Replacements in a minibinder against an ArsR/SmtB family transcription factor

A lone tryptophan marked this site, in a largely helical stretch of leucines, valines and arginines. The target was an ArsR/SmtB family metalloregulator from Actinomycetota, and the binder was a 91-residue miniprotein. Each effect reported here rests on a computed model of the interface; neither structures nor outcomes were measured.

Target sequence: MRAISHRARRRILLLADRDAIAAGELSEALGLANATTSEHLKVLRKCGLVTLQRDGTWRRYRTDRARLRTLERWLGGVVGSLGDHPAQEQR

Starting binder: QEEEEIKKQVEEFKKKYAKKNPFIKEFFDNIDDPEEKHDFIILPQLFPLPPKLQKAFVLSYYKKRSKKYKPPKSVKKSLEKIKKKIRKLLQ

Here is the predicted structure of the unmutated complex.
């Protein structure tokens, strides 16, 4: 179940990257209940990965590319801190 | 502002998860940068992080701070794969 939720959140980021998109459109594209999509959007917004854009009475969500780049760079730093010498991991 | 929101998210995550996972507790107890803590909170929202990867984050932090650490090659590969997937979201 967690892997499905992670995949759904990544798909939201792809769909909302080009243009801001409404939650109902995301639900339809993902084949998810509206409540489930709303919960994913809440998580993503709290993490700063999507921003809410109000278009009149409609709420549209847009992926924050700068936040994703920051996350990628941070992970690059983690990977880069790993040494070159071989080591054996115990389980 | 935004810095304050990050601090709130870190404290919420620590309250929920640090008691359950000693590597999470150790990580948060030994890192001062709220941005780095926040990136660690965000990553598991997008990708499953099994205990081996969680351990790698803690140990890479110690290498950064005090002593050289080299995790197994498979852990480095997993982290590089996650980084690549984040990069794909930006295409």

At the start, binder helix 3 ran past the target's Trp74, Arg67 and Cys47 toward its His6 and Arg10. Helix 4 also met Trp74, and helix 5 lay along the target from Arg65 to Val79. Each step was compared with the working design, the best one up to that point. Replaced residues always belong to the binder, and the partners named for them belong to the target.

Step 1. E36A shortened a helix 3 glutamate that only grazed Trp74. Predicted binding was essentially unchanged, and the starting binder remained the working design. Ala36 had no consistent partner, which suggested that the glutamate had contributed little.

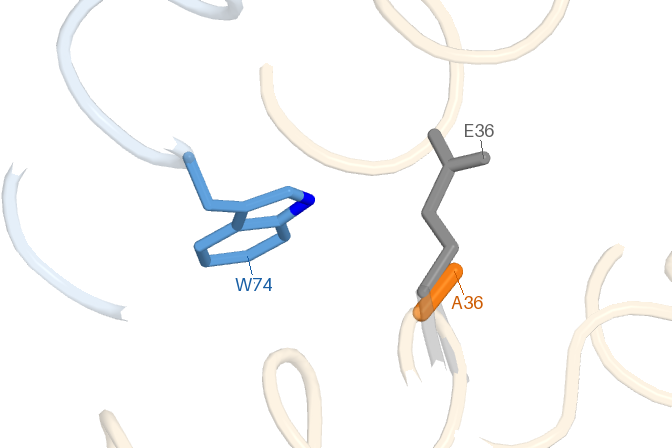
E36A beside target Trp74, with the old side chain in gray, the new one in orange and the target's residues in blue. Here and below, any dashes link polar atoms that lie close in one sampled model; only those that persist from model to model count as bonds in the text.

Step 2. D39N+L90I altered helices 3 and 5. Asp39 had formed a salt bridge with Arg67 and rested against Leu71 and Trp74. Leu90 had lain against Arg65, Leu68 and Arg69, with a backbone hydrogen bond to Arg65. Predicted binding was stronger, and both replacements entered the working design. Asn39 hydrogen-bonded to Arg67 and kept its nonpolar neighbors, while Ile90 kept the packing without the backbone bond. A neutral amide may sit more comfortably than a carboxylate beside leucine and tryptophan, but neither replacement was tested alone.

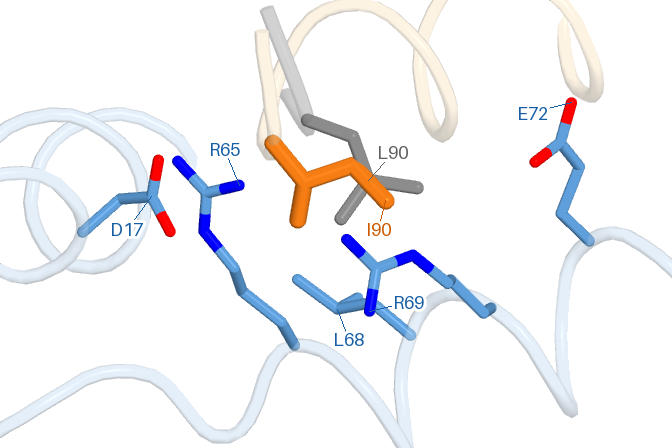
L90I among target Arg65, Leu68, Arg69 and Glu72.

Step 3. I42V+K88V changed Ile42, which sat against Cys47, Leu49 and Leu71 from helix 3, and Lys88, which brushed Leu14 from helix 5. The pair was predicted to be tolerated, with no gain, and was not kept. Val42 no longer reached Leu71, and Val88 stayed peripheral. A slightly smaller branched side chain apparently sufficed at 42.

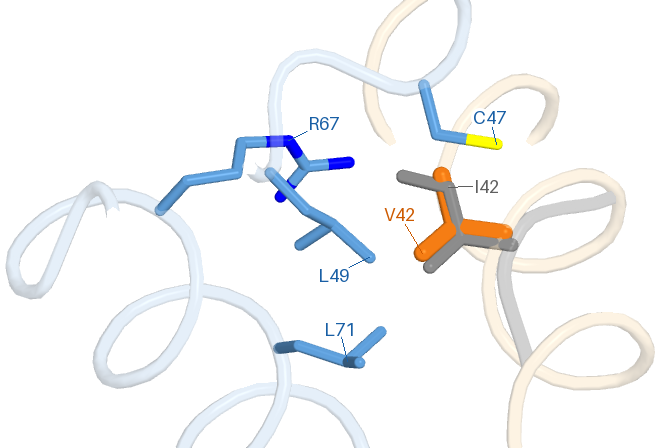
I42V with target Cys47, Leu49, Arg67 and Leu71.

Step 4. H38D+L46Y fell within helix 3. His38 had hydrogen-bonded to Arg67, and Leu46 had nestled against Leu13 and Leu49 while making a backbone hydrogen bond with Arg10. The variant was predicted to bind far more weakly and was discarded. The model could not place it reliably, so no new contacts could be read. Tyrosine may have been too bulky or too polar for the leucine's place, though Asp38 could share the blame.

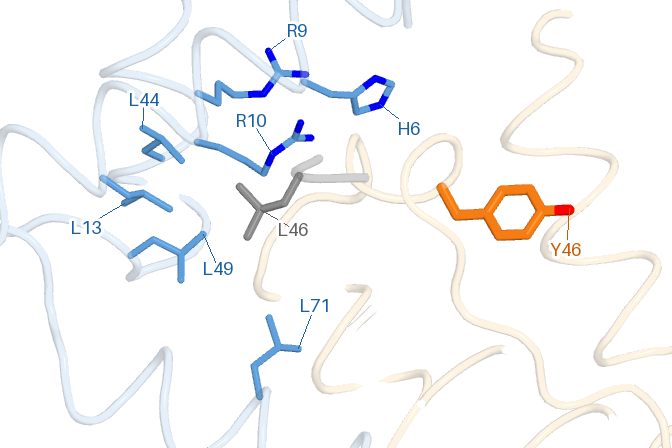
L46Y, with the variant laid onto the earlier design's pose, near target Arg10, Leu13 and Leu49.

Step 5. N39K+I90F replaced the asparagine that bonded to Arg67 and touched Leu71 and Trp74, along with the isoleucine against Arg65, Leu68 and Arg69. This was expected to reduce affinity, so Asn39 and Ile90 stayed. Lys39 retained only Trp74, whereas Phe90 kept the same partners. Trading a hydrogen-bond acceptor for a positive charge near Arg67 was a plausible cause, although a cost from the larger ring could not be excluded.

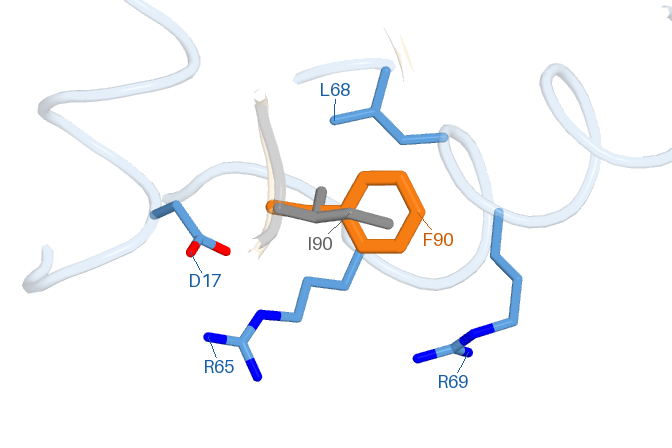
I90F beside target Arg65, Leu68 and Arg69.

Step 6. K63S+R87K changed Lys63 in helix 4, which had hydrogen-bonded to the backbone of Ser81 and Leu82 and touched His85, and Arg87 in helix 5, which had leaned on Glu72. Predicted binding stayed about level, and the working design stood. Ser63 lost steady contact, and Lys87 only skimmed Glu72. The lysine's bonds to this target loop therefore seemed dispensable.

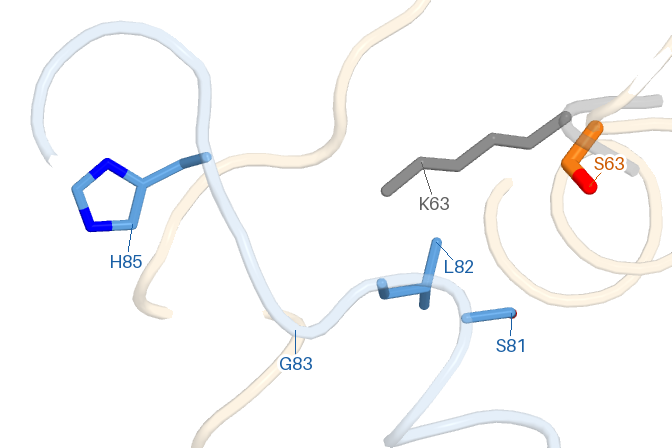
K63S near target Ser81, Leu82, Gly83 and His85.

Step 7. S60V+K63Y altered two helix 4 residues: Ser60, loosely adjacent to Val78, Ser81 and Leu82, and Lys63, with its bonds to the loop backbone. No real change in affinity was predicted, and neither was adopted. Val60 settled against Val78 and Leu82, and Tyr63 met Gln88. Either the added packing offset the lost bonds or both mattered little.

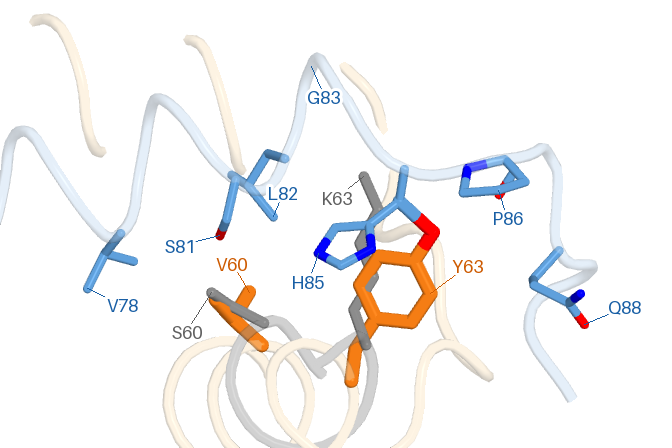
S60V+K63Y with target Val78, Ser81, Leu82, His85 and Gln88.

Step 8. L89R put a charge near the end of helix 5, where leucine had contacted Arg10, Leu13 and Leu68. The replacement was predicted to be damaging and was dropped. Arg89 made only glancing contact with Leu14 and Asp17. It probably gave up useful hydrophobic packing while bringing a positive charge close to the target's Arg10.

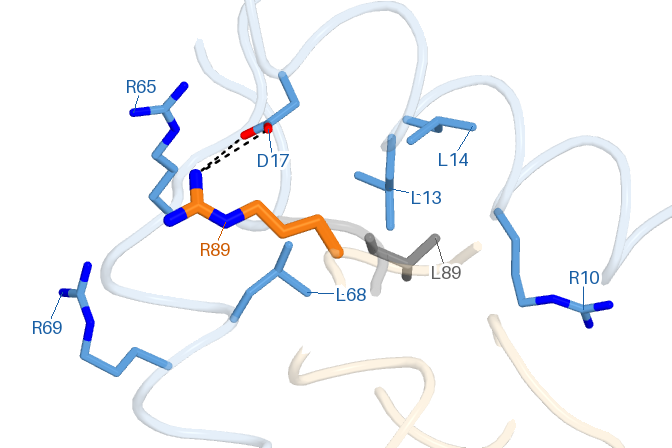
L89R among target Arg10, Leu13, Leu14, Asp17 and Leu68.

Step 9. K76D reversed the charge of a helix 5 lysine that had rested on Val79. Predicted binding was weaker, and Lys76 was retained. Asp76 hovered at the edge of Leu82 and Gly83. The short aspartate likely could not supply the packing of lysine's hydrocarbon stem, and its charge may have been unwelcome near the target's Asp84.

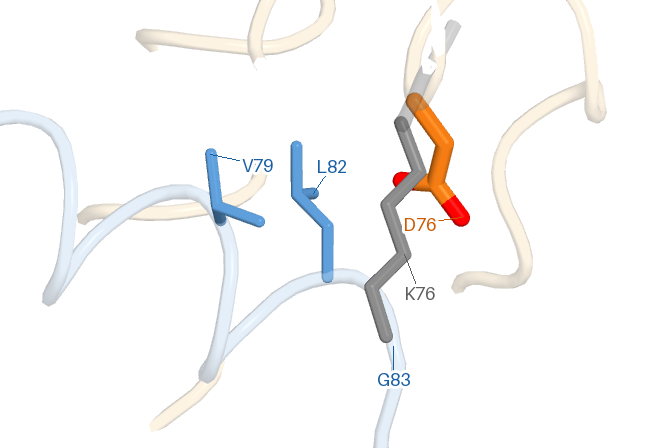
K76D near target Val79, Leu82 and Gly83.

Step 10. Q9I+L46E changed Gln9 in helix 1, in light contact with Lys46 of the target, and the binder's Leu46, seated against Leu13 and Leu49. The pair was expected to reduce affinity greatly and was set aside. No trustworthy arrangement of the complex emerged. Burying a carboxylate among leucines would be costly, which made Glu46 the likelier cause, but it was not isolated.

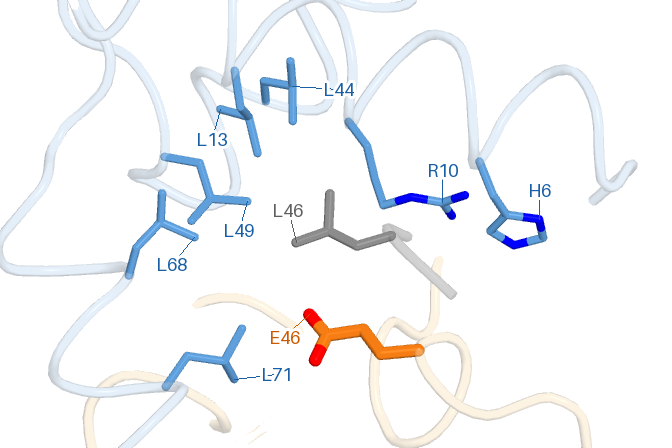
L46E, with the variant laid onto the earlier design's pose, near target Arg10, Leu13 and Leu49.

Step 11. P48H replaced a proline in the loop after helix 3 that had lain against His6. It was predicted to be tolerated but brought no advantage, so Pro48 stayed. His48 engaged His6 through a backbone hydrogen bond, apparently an even trade for the proline's packing.

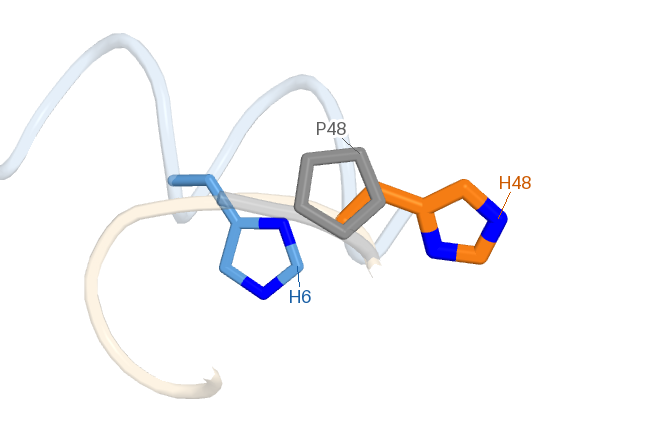
P48H beside target His6.

Step 12. A56E+P71E introduced acids at Ala56 in helix 4, which had grazed Leu82, and at Pro71 in the following loop, which had pressed against it. The variant was predicted to bind more weakly and was not kept. Glu56 had no steady partner, while Glu71 still touched Leu82. Binder Phe57 also lost contact with target Leu75. Charges beside a leucine, or the loss of proline's rigidity, could have been responsible.

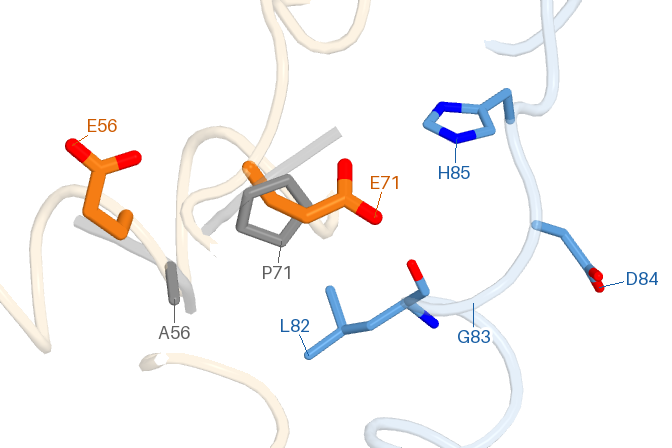
A56E+P71E with target Leu82, Gly83, Asp84 and His85.

Step 13. K70E reversed a charge in the same binder loop, where lysine had made only slight contact with Gln88. Weaker binding was predicted, and the lysine remained. Glu70 lay loosely by Leu82 and Gly83. These sparse contacts did not explain the loss, though repulsion from the target's Asp84 was possible.

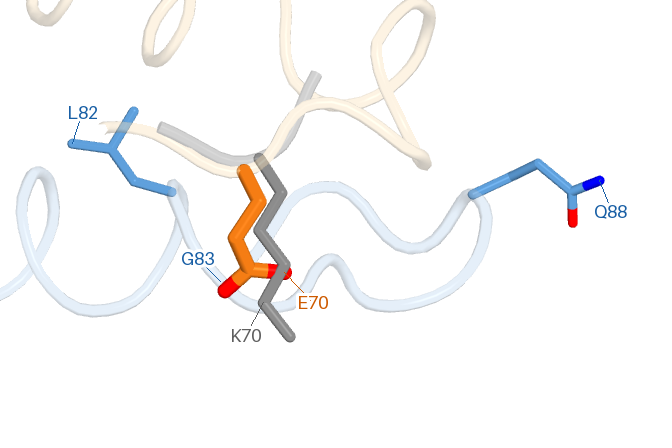
K70E near target Leu82, Gly83 and Gln88.

Step 14. P44Y replaced a helix 3 proline that had made a backbone hydrogen bond with His6. Predicted binding was much stronger, and Tyr44 joined the working design. It kept that bond and laid its ring against Met1, while binder Leu43 gained contact with target Leu75. The gain may have come from the added nonpolar surface, from a backbone freed of proline's constraint, or from both.

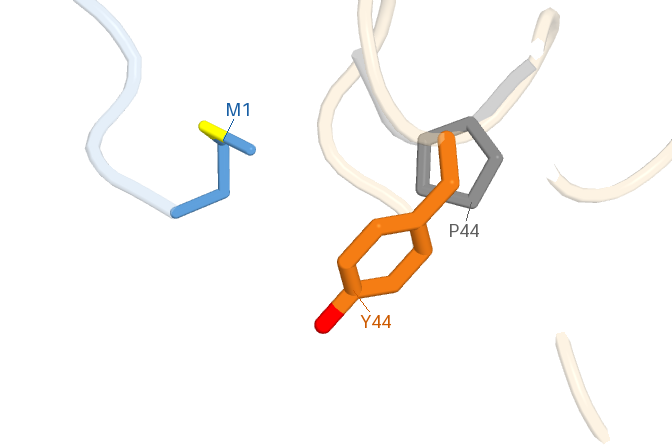
P44Y beside target Met1.

Step 15. L43F+L89M exchanged two leucines for other hydrophobic residues. Leu43 in helix 3 had touched Leu71, Trp74 and Leu75, and Leu89 had touched Arg10, Leu14 and Leu68. Together they were predicted to be damaging, and both leucines stayed. Phe43 lost Leu71, and Met89 met Leu13 in place of Leu14. Shape seemed to matter as well as hydrophobicity, though the cost could not be assigned to either position.

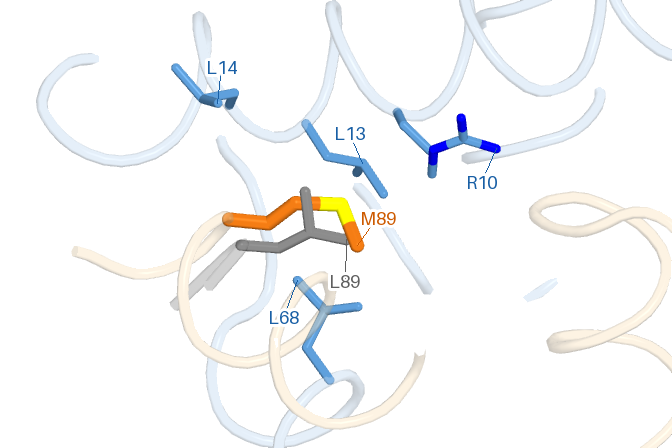
L89M among target Arg10, Leu13, Leu14 and Leu68.

Step 16. L46N placed a polar residue of similar size where leucine had fitted against Arg10, Leu13 and Leu49. This was expected to reduce affinity and was not carried forward. Asn46 kept the backbone bond with Arg10 and added a hydrogen bond to Arg9, but lost the packing. As a single replacement, it gave the clearest evidence that nonpolar contact at 46 was worth more than an extra polar bond.

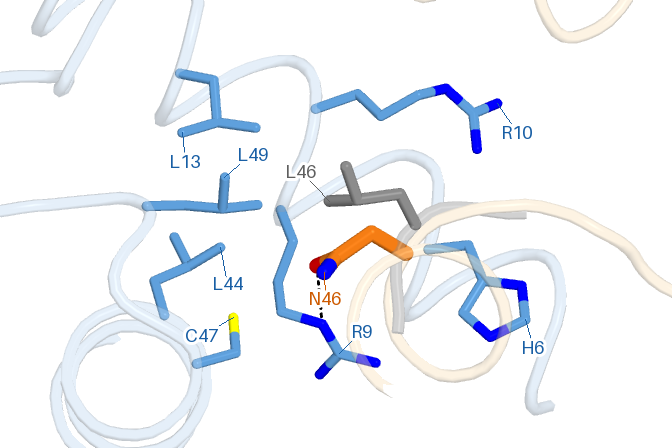
L46N with target Arg9, Arg10, Leu13 and Leu49.

Step 17. E36A+K83L changed Glu36, by then resting against Trp74, and Lys83 in helix 5, which had stretched across Glu72, Leu75 and Gly76 and formed a salt bridge with Glu72. The variant was predicted to bind more tightly and became the working design. Ala36 still touched Trp74. Leu83 gave up the salt bridge but kept those neighbors and reached Val79, a mostly nonpolar surface suited to leucine. Since E36A alone had been neutral in step 1, K83L was the likelier source of the gain, although that test used an earlier design.

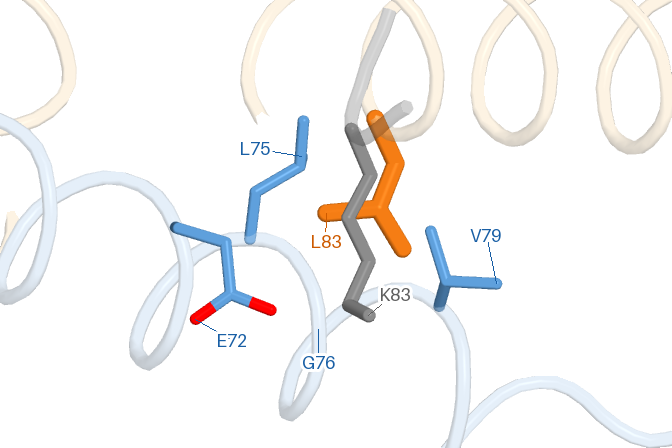
K83L against target Glu72, Leu75, Gly76 and Val79.

Step 18. A36L+L46E enlarged the alanine beside Trp74 and put a charge in place of the leucine against Arg10, Leu13 and Leu49. Predicted binding was far weaker, and the working design was left as it was. The binder shifted on the target: Leu36 had no steady partner, Glu46 only brushed Arg2 and Cys47, and binder Asn39 lost its bond to Arg67. Both variants containing Glu46 had fared very poorly, which suggested that the charge could not be accommodated, though each carried a second replacement.

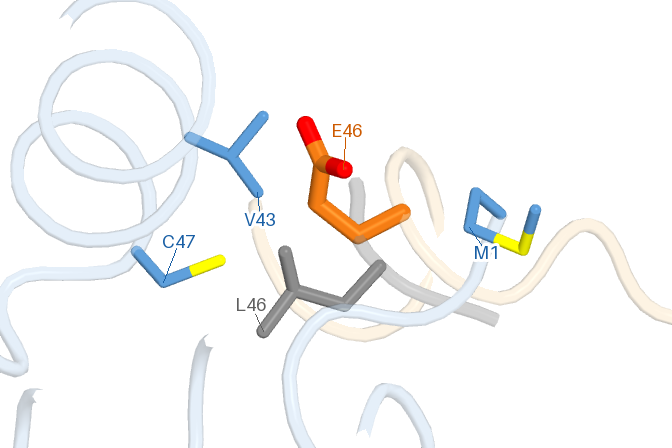
L46E, with the old binder laid onto the new pose, near target Met1, Val43 and Cys47.

The best design was the one from step 17, carrying E36A+D39N+P44Y+K83L+L90I. It was predicted to bind far more tightly than the starting binder, with a confidently modelled interface.

Final binder: QEEEEIKKQVEEFKKKYAKKNPFIKEFFDNIDDPEAKHNFIILYQLFPLPPKLQKAFVLSYYKKRSKKYKPPKSVKKSLEKILKKIRKLIQ

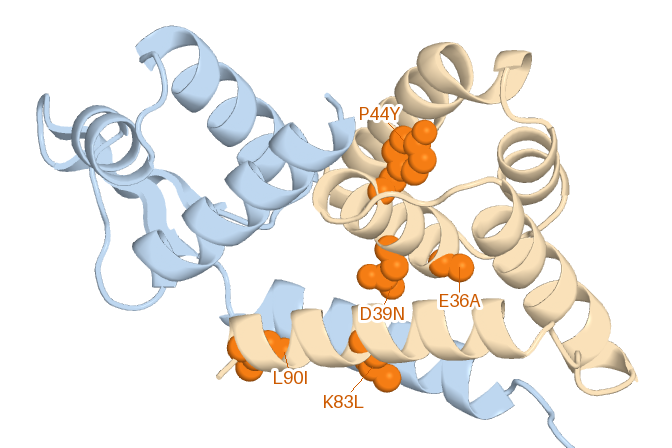
The whole final complex, with the target in pale blue, the binder in pale orange and the side chains that differ from the start as orange spheres.

Overall, the predictions favored a binder that covered the target's hydrophobic surface with helices 3, 4 and 5. The clearest preferences were for binder Leu46, against target Leu13 and Leu49, and binder Leu89, against target Arg10, Leu14 and Leu68. Binder Leu43, Phe57 and Leu83 gathered around target Leu75, with Phe57 also meeting Trp74, and either isoleucine or valine served at 42. Tyrosine in place of proline at 44 gave the largest predicted gain, although its contact with target Met1 did not persist in the final model.

At the margins, the predictions favored binder Asn39, facing target Arg67, together with Ile90. They also favored lysines at 70 and 76, both of which ended up beside target Asp84, Lys76 in a salt bridge. Binder positions 48, 60, 63, 87 and 88 accepted the replacements tried. The changes to avoid, on these predictions, were polar or charged side chains at 46, arginine at 89, and acids at 70 and 76. Lys39, Phe43, Tyr46 and glutamates at 56 and 71 were also suspect, though each was seen only as part of a pair.